Client: How does a helical minibinder hold a surface that mixes greasy side chains, charged groups and exposed backbone? My target is a Ni/Fe hydrogenase expression/formation protein from Campylobacterota.

Target sequence: MKKNIIVGVGNMLFKDEGIGIYASEYIRQNYEFDDENLEIIDGGTLGFKLMAYFQEYDNVIILDTVSIEDTAGSIYRLPSEVLLGLGNYRKTAHEVEIVEMLEIVSVLDSHANVTIMGIIPEDIISVEIGLTKKMEEKFEEYILNIIKEIESLGIKSKKINNIAIKDIVKNIIGSYNGEHLNRIPNEEDFTHAINI

Starting binder: GIDAQIRYIDENIAELEAETEALENSEENGAHDLQERVNQLLFMIIFLMPHADPEQKAILKELEARLKVVHKRVKDLKRAEIDRFKRRLQ

Folding the sequences together gives this model.
Amino acid sequence: MKKNIIVGVGNMLFKDEGIGIYASEYIRQNYEFDDENLEIIDGGTLGFKLMAYFQEYDNVIILDTVSIEDTAGSIYRLPSEVLLGLGNYRKTAHEVEIVEMLEIVSVLDSHANVTIMGIIPEDIISVEIGLTKKMEEKFEEYILNIIKEIESLGIKSKKINNIAIKDIVKNIIGSYNGEHLNRIPNEEDFTHAINI
Amino acid sequence: GIDAQIRYIDENIAELEAETEALENSEENGAHDLQERVNQLLFMIIFLMPHADPEQKAILKELEARLKVVHKRVKDLKRAEIDRFKRRLQ
């Protein structure tokens, strides 16, 4: 039995850098697959934890921004062979981490077939939750390319809901707020700031 | 109020700066925990900004700029941790 995992990667606090996180959650909520062994996770900015997935799974699909020099919104399928061969182009921090971890596991022993489904961002500098208009316009195309990649593994997909990306972002913000802010002292002070 | 939350953020950034410097001067791991704290503080700034008056907004933007510097330092620490792991495998 093949073990397959889809990992959304990025930091949603930096505008378009969240698109991989939004894509993984959008797919989880809107699609059903005929493979119960397929996992779809929010990987955040996991770093070293990605190595465990590279060693335990047969196929890893990473959803992330990429820094290839091209027009913002351009979508790329980057298998590991291509990633290792791209050389010294500018890379985001987690692109660098992924490539370095691929180098490590390729020396050790058997490892997953890793592919990045990438999209070129417009803004990963602004501290702001949400996507630029350009990324919002390209989001559905990005999803369809990811679904096509999943189906290339022999998995059939079915769209079962049509939850909009704005609701996906809102739900993620609510979950993040509950996990990270409820541990802060002076809850009354934060309740006024957070709940308004 | 917002002034209390600004003081909280300011104090936590100072703590985070010191912890980041300590980790930079060691060969220990720990960047993930620092990254989580950076994210927590950035989220608070994002949430407070729409409710802040002009003077408070200026302070929050200064704190955001400090946090972005720490964010980069923590990302560099994550890279260093990976590089050390790679060297141990050689």
């Amino acid at each position: 039995m093949k073990k397959n995992i889809i990992v959304g990667v990025g930091n949603m606090l930096f505008k378009d850098e969240g698109i991989g996180i939004y894509a993984s959650e959008y797919i989880r909520q809107n699609y059903e697959f005929d493979d119960e062994n397929l996992e779809i996770i929010d990987g955040g900015t996991l770093g070293f934890k990605l190595m465990a997935y590279f060693q335990e799974y047969d196929n890893v699909i990473i959803l992330d921004t990429v820094s290839i020099e091209d027009t913002a919104g351009s979508i790329y399928r980057l298998p590991s062979e291509v990633l290792l061969g791209l050389g010294n182009y500018r890379k985001t921090a987690h692109e660098v981490e992924i490539v370095e971890m691929l180098e490590i596991v390729s020396v050790l022993d058997s490892h997953a077939n890793v592919t990045i489904m990438g999209i070129i961002p417009e803004d990963i500098i602004s501290v702001e939750i949400g996507l630029t208009k350009k990324m919002e316009e390209k989001f559905e195309e990005y999803i369809l390319n990811i679904i096509k990649e999943i189906e290339s593994l022999g998995i059939k997909s079915k769209k079962i809901n049509n939850i909009a990306i704005k609701d996906i972002v809102k739900n993620i913000i609510g979950s993040y707020n509950g996990e990270h802010l409820n541990r802060i002292p002076n809850e009354e002070d934060f309740t006024h700031a957070i709940n308004i | 109020g917002i002034d209390a939350q600004i003081r909280y953020i300011d104090e936590n950034i100072a703590e985070l700066e010191a912890e980041t410097e300590a980790l930079e001067n060691s060969e220990e791991n720990g960047a993930h925990d620092l990254q989580e704290r950076v994210n927590q503080l950035l989220f608070m700034i994002i949430f407070l900004m729409p409710h802040a008056d002009p003077e408070q907004k200026a302070i929050l933007k200064e704190l955001e700029a400090r946090l972005k510097v720490v964010h980069k330092r923590v990302k560099d620490l994550k890279r260093a941790e990976i590089d050390r792991f790679k060297r141990r495998l050689q």

Consultant: It has to cover the nonpolar parts without stranding polar groups away from water. Every structure and binding outcome here is computed rather than measured.

Client: In binder helix 3, E64 rests against target V127. Would E64D make the binder better?

Consultant: Probably not; it looks far worse, and no reliable bound arrangement emerges. The charge is unchanged, so glutamate's extra reach may matter.

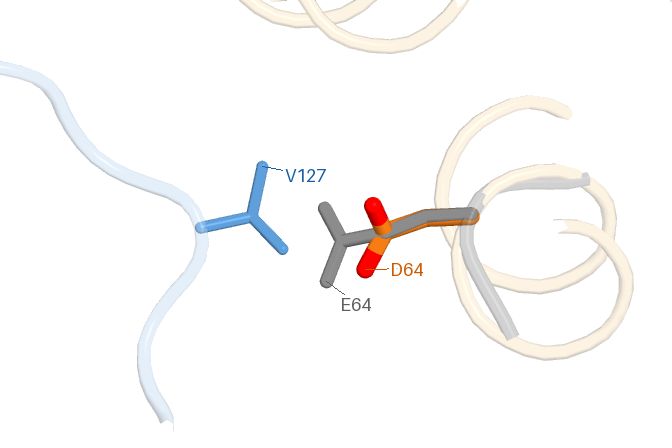
E64D overlaid on the earlier pose near target V127, with the old side chain gray, the new orange and the target blue. These views use one predicted model apiece and draw its polar contacts as dashes; the text counts only contacts that most of the models share.

Client: Binder L48 has no lasting target contact, while K78 bonds to the target's T45 backbone and pairs with its E97. Does L48P+K78Q improve binding?

Consultant: No, it is predicted to bind worse. Q78 only grazes target E97, losing both bonds. Proline may also disturb helix 2, so neither substitution takes sole blame.

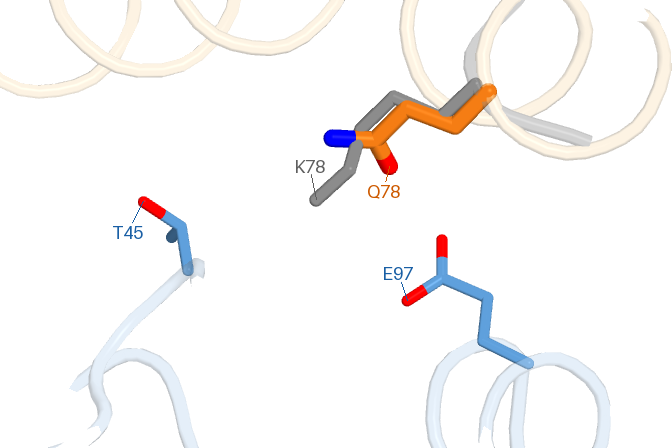
K78Q beside target T45 and E97.

Client: Binder E81 brushes target F48, and K86 pairs with target E103 and touches I104. How's binding affected by E81P+K86L?

Consultant: It isn't, really, in the prediction. The binder shifts, L86 meets target E100 and I104, and the salt bridges to E103 and E97 go. New packing elsewhere may compensate.

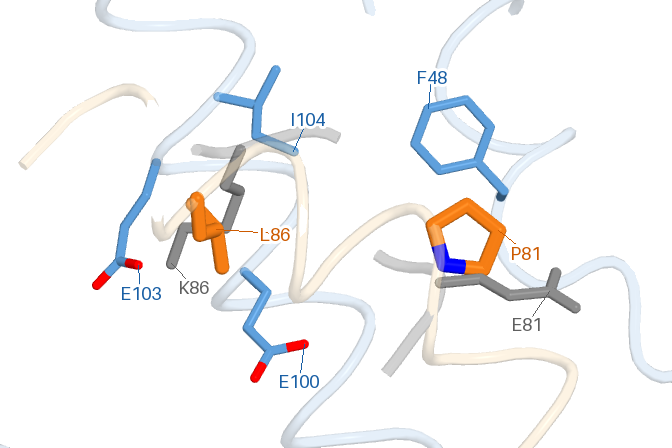
E81P+K86L with target F48, E100, E103 and I104.

Client: H71, in binder helix 3, leans on target F14. Would H71E help?

Consultant: Probably not; it looks far worse, with no dependable placement on the target. A carboxylate is presumably a poor neighbor for that aromatic ring.

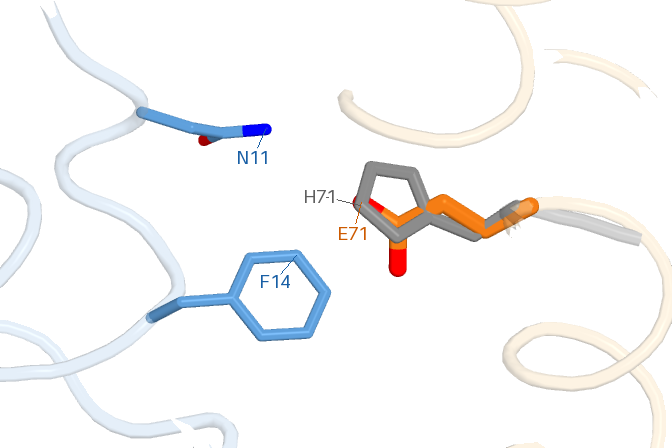
H71E overlaid on the earlier pose near target N11 and F14.

Client: Binder K68 hydrogen-bonds to the target's I125 backbone and touches V127. Quick question: does K68M bind better?

Consultant: No, modelled binding falls. Methionine lies against target F14 and V127 but cannot donate the hydrogen bond, and packing apparently doesn't replace it.

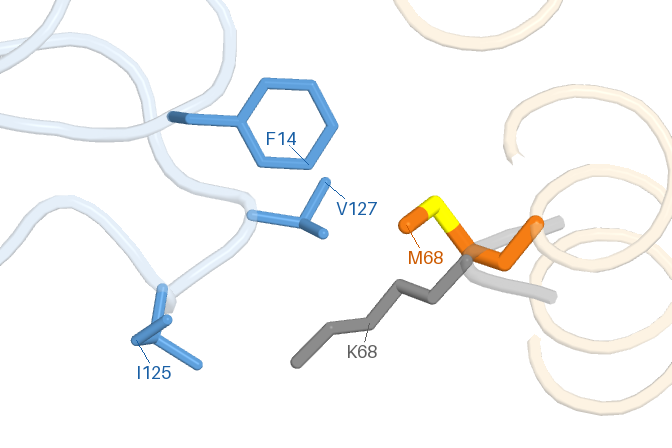
K68M with target F14, I125 and V127.

Client: In binder helix 2, N39 hydrogen-bonds to target N11 and touches L13. How does N39Y+L48E affect binding?

Consultant: Very negatively, by prediction. Y39 keeps those partners and adds target T45, but binder K78 loses its bond to that residue's backbone. E48 makes no stable contact. The ring may crowd the site, though this step cannot separate the substitutions.

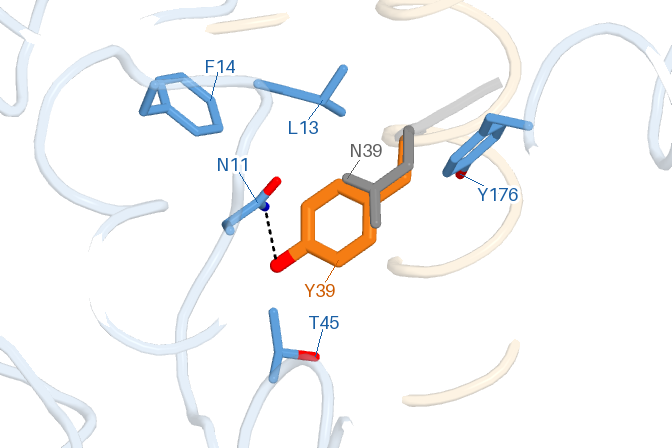
N39Y among target N11, L13, F14, T45 and Y176.

Client: Binder Q35, a turn earlier, only skims target N11 and T45. Would Q35N be better?

Consultant: Probably not; it looks far worse. N35 skims just T45, and binder K78 again loses its backbone bond. That may contribute, but such light contacts hardly explain so large a drop.

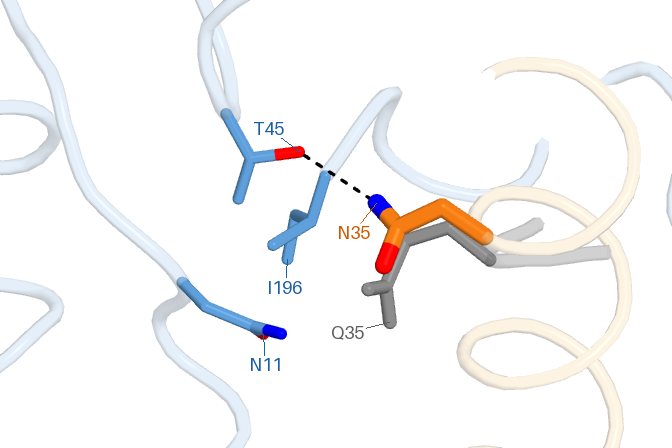
Q35N near target N11, T45 and I196.

Client: I46, in binder helix 2, nestles among target L13, V127 and I129. Does I46K improve binding?

Consultant: No, it is expected to bind far worse, and no convincing complex forms. Burying a charge among nonpolar side chains is the likely cost.

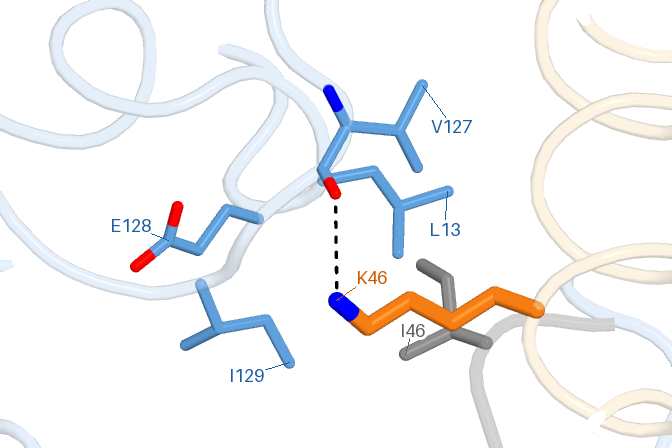
I46K with target L13, V127, E128 and I129.

Client: Y8, in binder helix 1, lies against target F190. How's binding affected by Y8R?

Consultant: Very negatively, as computed. R8 finds no lasting partner, and binder K78's bond to target T45 disappears. Losing the aromatic contact may unsettle the wider fit.

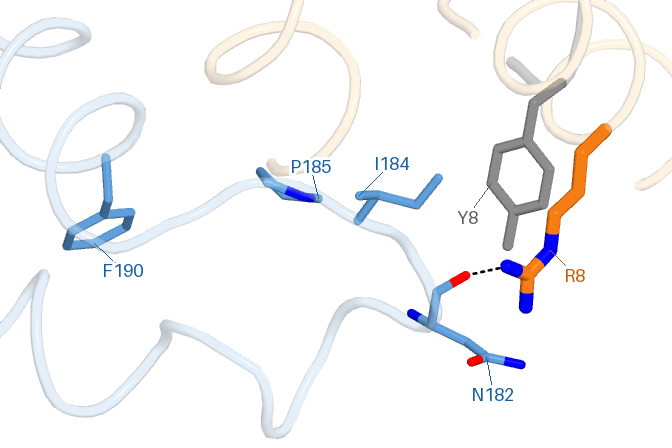
Y8R near target N182, I184, P185 and F190.

Client: D83, in binder helix 3, sits close to target E100. Would D83R make the binder better?

Consultant: Probably, yes. R83 lies against E100 and forms a salt bridge, plausibly turning repulsion into attraction. This variant replaces the start as the running best.

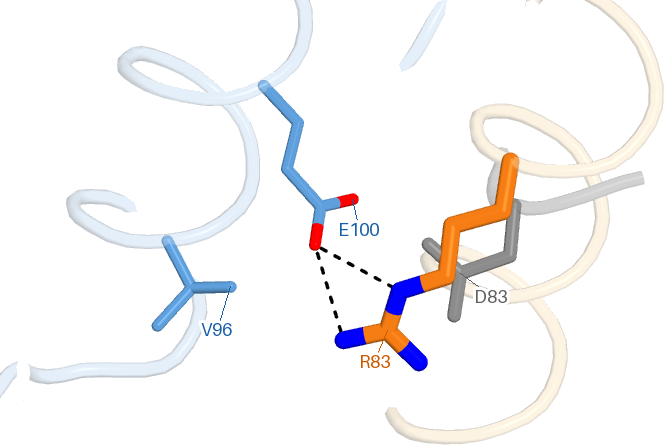
D83R beside target V96 and E100.

Client: Back to binder H71, against target F14. Does H71F bind better than the running best?

Consultant: No, predicted binding is far worse. F71 still touches F14, so the contacts don't explain it. Since glutamate also fares badly, histidine's particular size and polarity may matter.

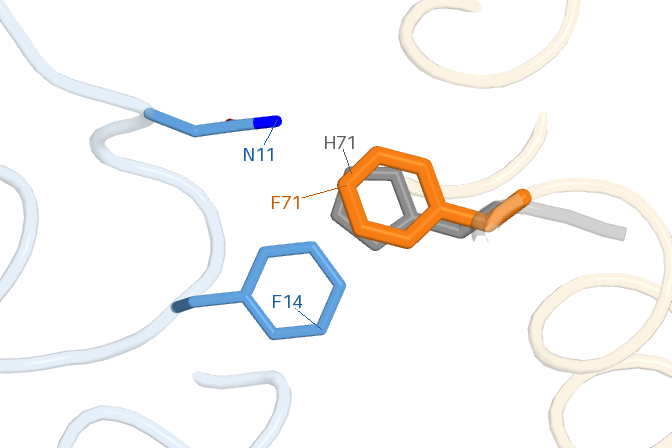
H71F beside target N11 and F14.

Client: Binder M49 has no regular partner, and K75 touches target A93. How's binding affected by M49R+K75Q?

Consultant: Positively, in the prediction. R49 hydrogen-bonds from helix 2 to the target's V127 backbone, Q75 keeps the A93 contact, and binder L42 and I46 gain packing. The new bond may help, but neither substitution is tested alone. Both join the running best.

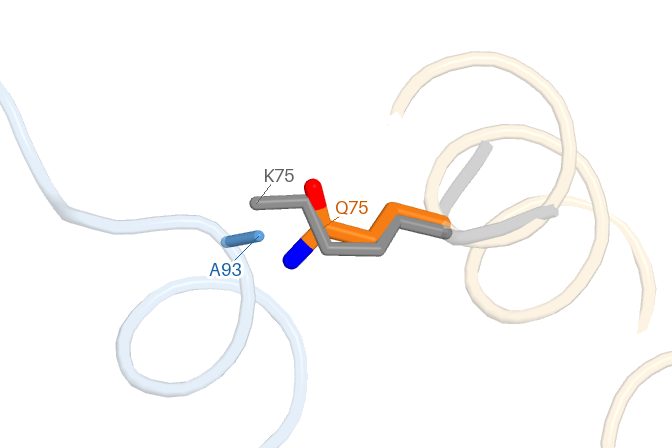
K75Q beside target A93.

Client: F43, in binder helix 2, contacts target L13, I129, I173, Y176 and L181. Would F43Q be an improvement?

Consultant: Probably not; it looks unchanged. The binder shifts, Q43 bonds to the target's I194 backbone, and binder F47 meets target I129 and Y176, perhaps covering for the missing ring.

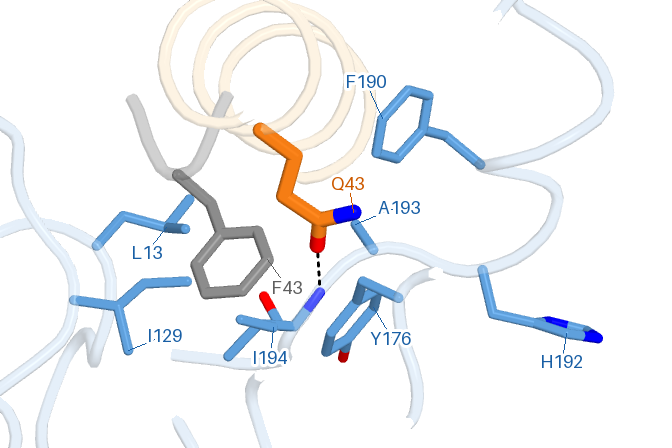
F43Q among target L13, I129, Y176, F190, A193 and I194.

Client: Binder K86 pairs with target E103 and touches I104. Does K86F strengthen binding?

Consultant: No, computed binding stays about the same. F86 keeps the I104 contact, while binder R79 gains a bridge to target E100. Together with the leucine variant, this suggests the E103 bridge is dispensable.

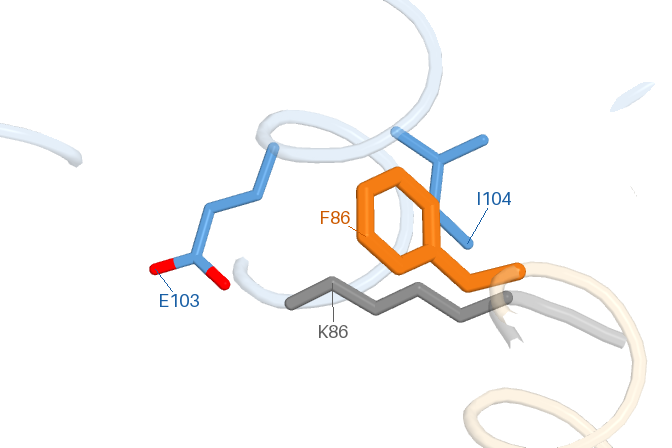
K86F beside target E103 and I104.

Client: Binder N39 bonds to target N11 and touches L13. What does N39T do to binding?

Consultant: It is predicted to weaken it greatly. T39 keeps the L13 contact but loses the hydrogen bond, probably for lack of reach. The tyrosine variant retains that bond yet fares badly, so fit may matter too.

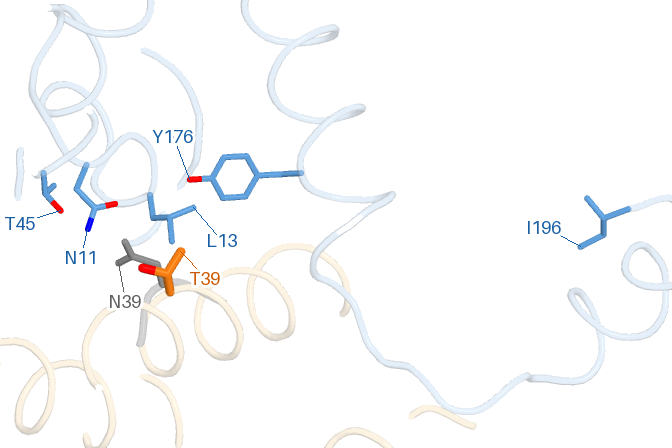
N39T among target N11, L13, T45, Y176 and I196.

Client: H32, early in binder helix 2, rests on target K49. Would H32E help?

Consultant: Probably not; it looks unchanged. E32 only brushes target T45, L46 and K49. No salt bridge forms, which may be why the opposite charge earns nothing.

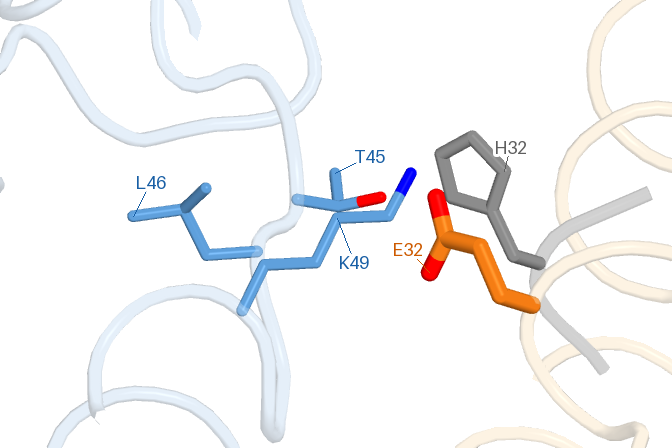
H32E near target T45, L46 and K49.

Client: R79, in binder helix 3, touches target V96. Does R79I bind better?

Consultant: Yes, predicted binding goes up. I79 covers target A93 and V96, and binder N39 gains a hydrogen bond to target T45. A compact hydrophobe likely suits this nonpolar patch. The running best takes on R79I.

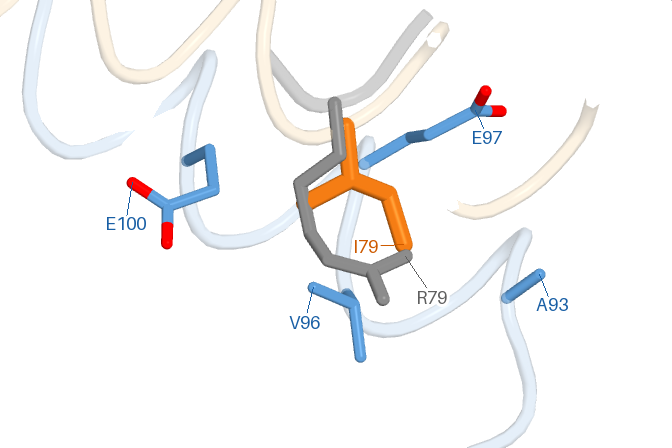
R79I with target A93, V96, E97 and E100.

Client: Binder F43 now touches target L13, I129, I173, Y176, N177, L181 and I184. How's binding affected by F43W?

Consultant: Hardly at all, as modelled. W43 hydrogen-bonds to target Y176 and reaches M12 but gives up I173, N177 and I184, seemingly an even trade. F43 stays.

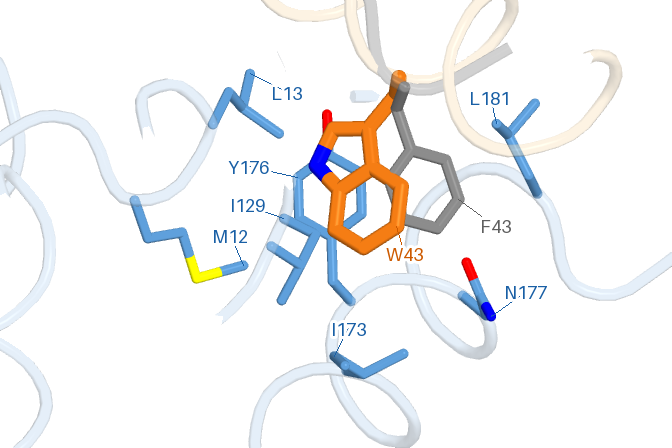
F43W among target M12, L13, I129, I173, Y176, N177 and L181.

Client: Which design ranks best overall?

Consultant: The one carrying M49R+K75Q+R79I+D83R. It is predicted to bind far better than the start, with a confidently modelled interface.

Its sequence: GIDAQIRYIDENIAELEAETEALENSEENGAHDLQERVNQLLFMIIFLRPHADPEQKAILKELEARLKVVHKRVQDLKIAEIRRFKRRLQ

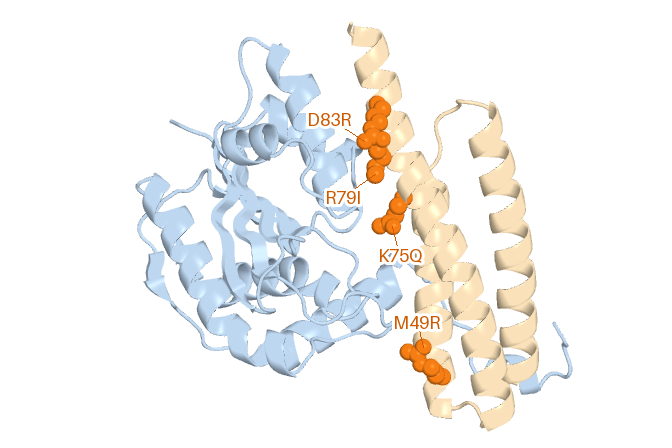
The whole final complex, with the target pale blue, the binder pale orange and side chains that differ from the start as orange spheres.

Client: So what does this target want from a binder?

Consultant: The predictions favor a nonpolar center edged with well-fitted polar groups. On binder helix 2, L42 and I46 cover the target patch formed by L13, F14, V127 and I129, while N39 bonds to target N11. Long hydrogen-bond donors, binder R49, K68 and K78, reach the target backbone at V127, I125 and T45 respectively.

Along helix 3, they favor glutamate at 64, histidine at 71, a branched hydrophobe at 79 against target A93 and V96, and a positive charge at 83 facing target E100. Binder I82, F85 and L89 extend the packing over target F48 and I104, though no step varies them.

Binder positions 32, 43 and 86 look tolerant of the substitutions tried. The predictions argue against a charge at 46, an acid at 83, arginine in place of the ring at 8, shorter side chains at 35 or 64, and giving up the hydrogen bonds at 39 or 68.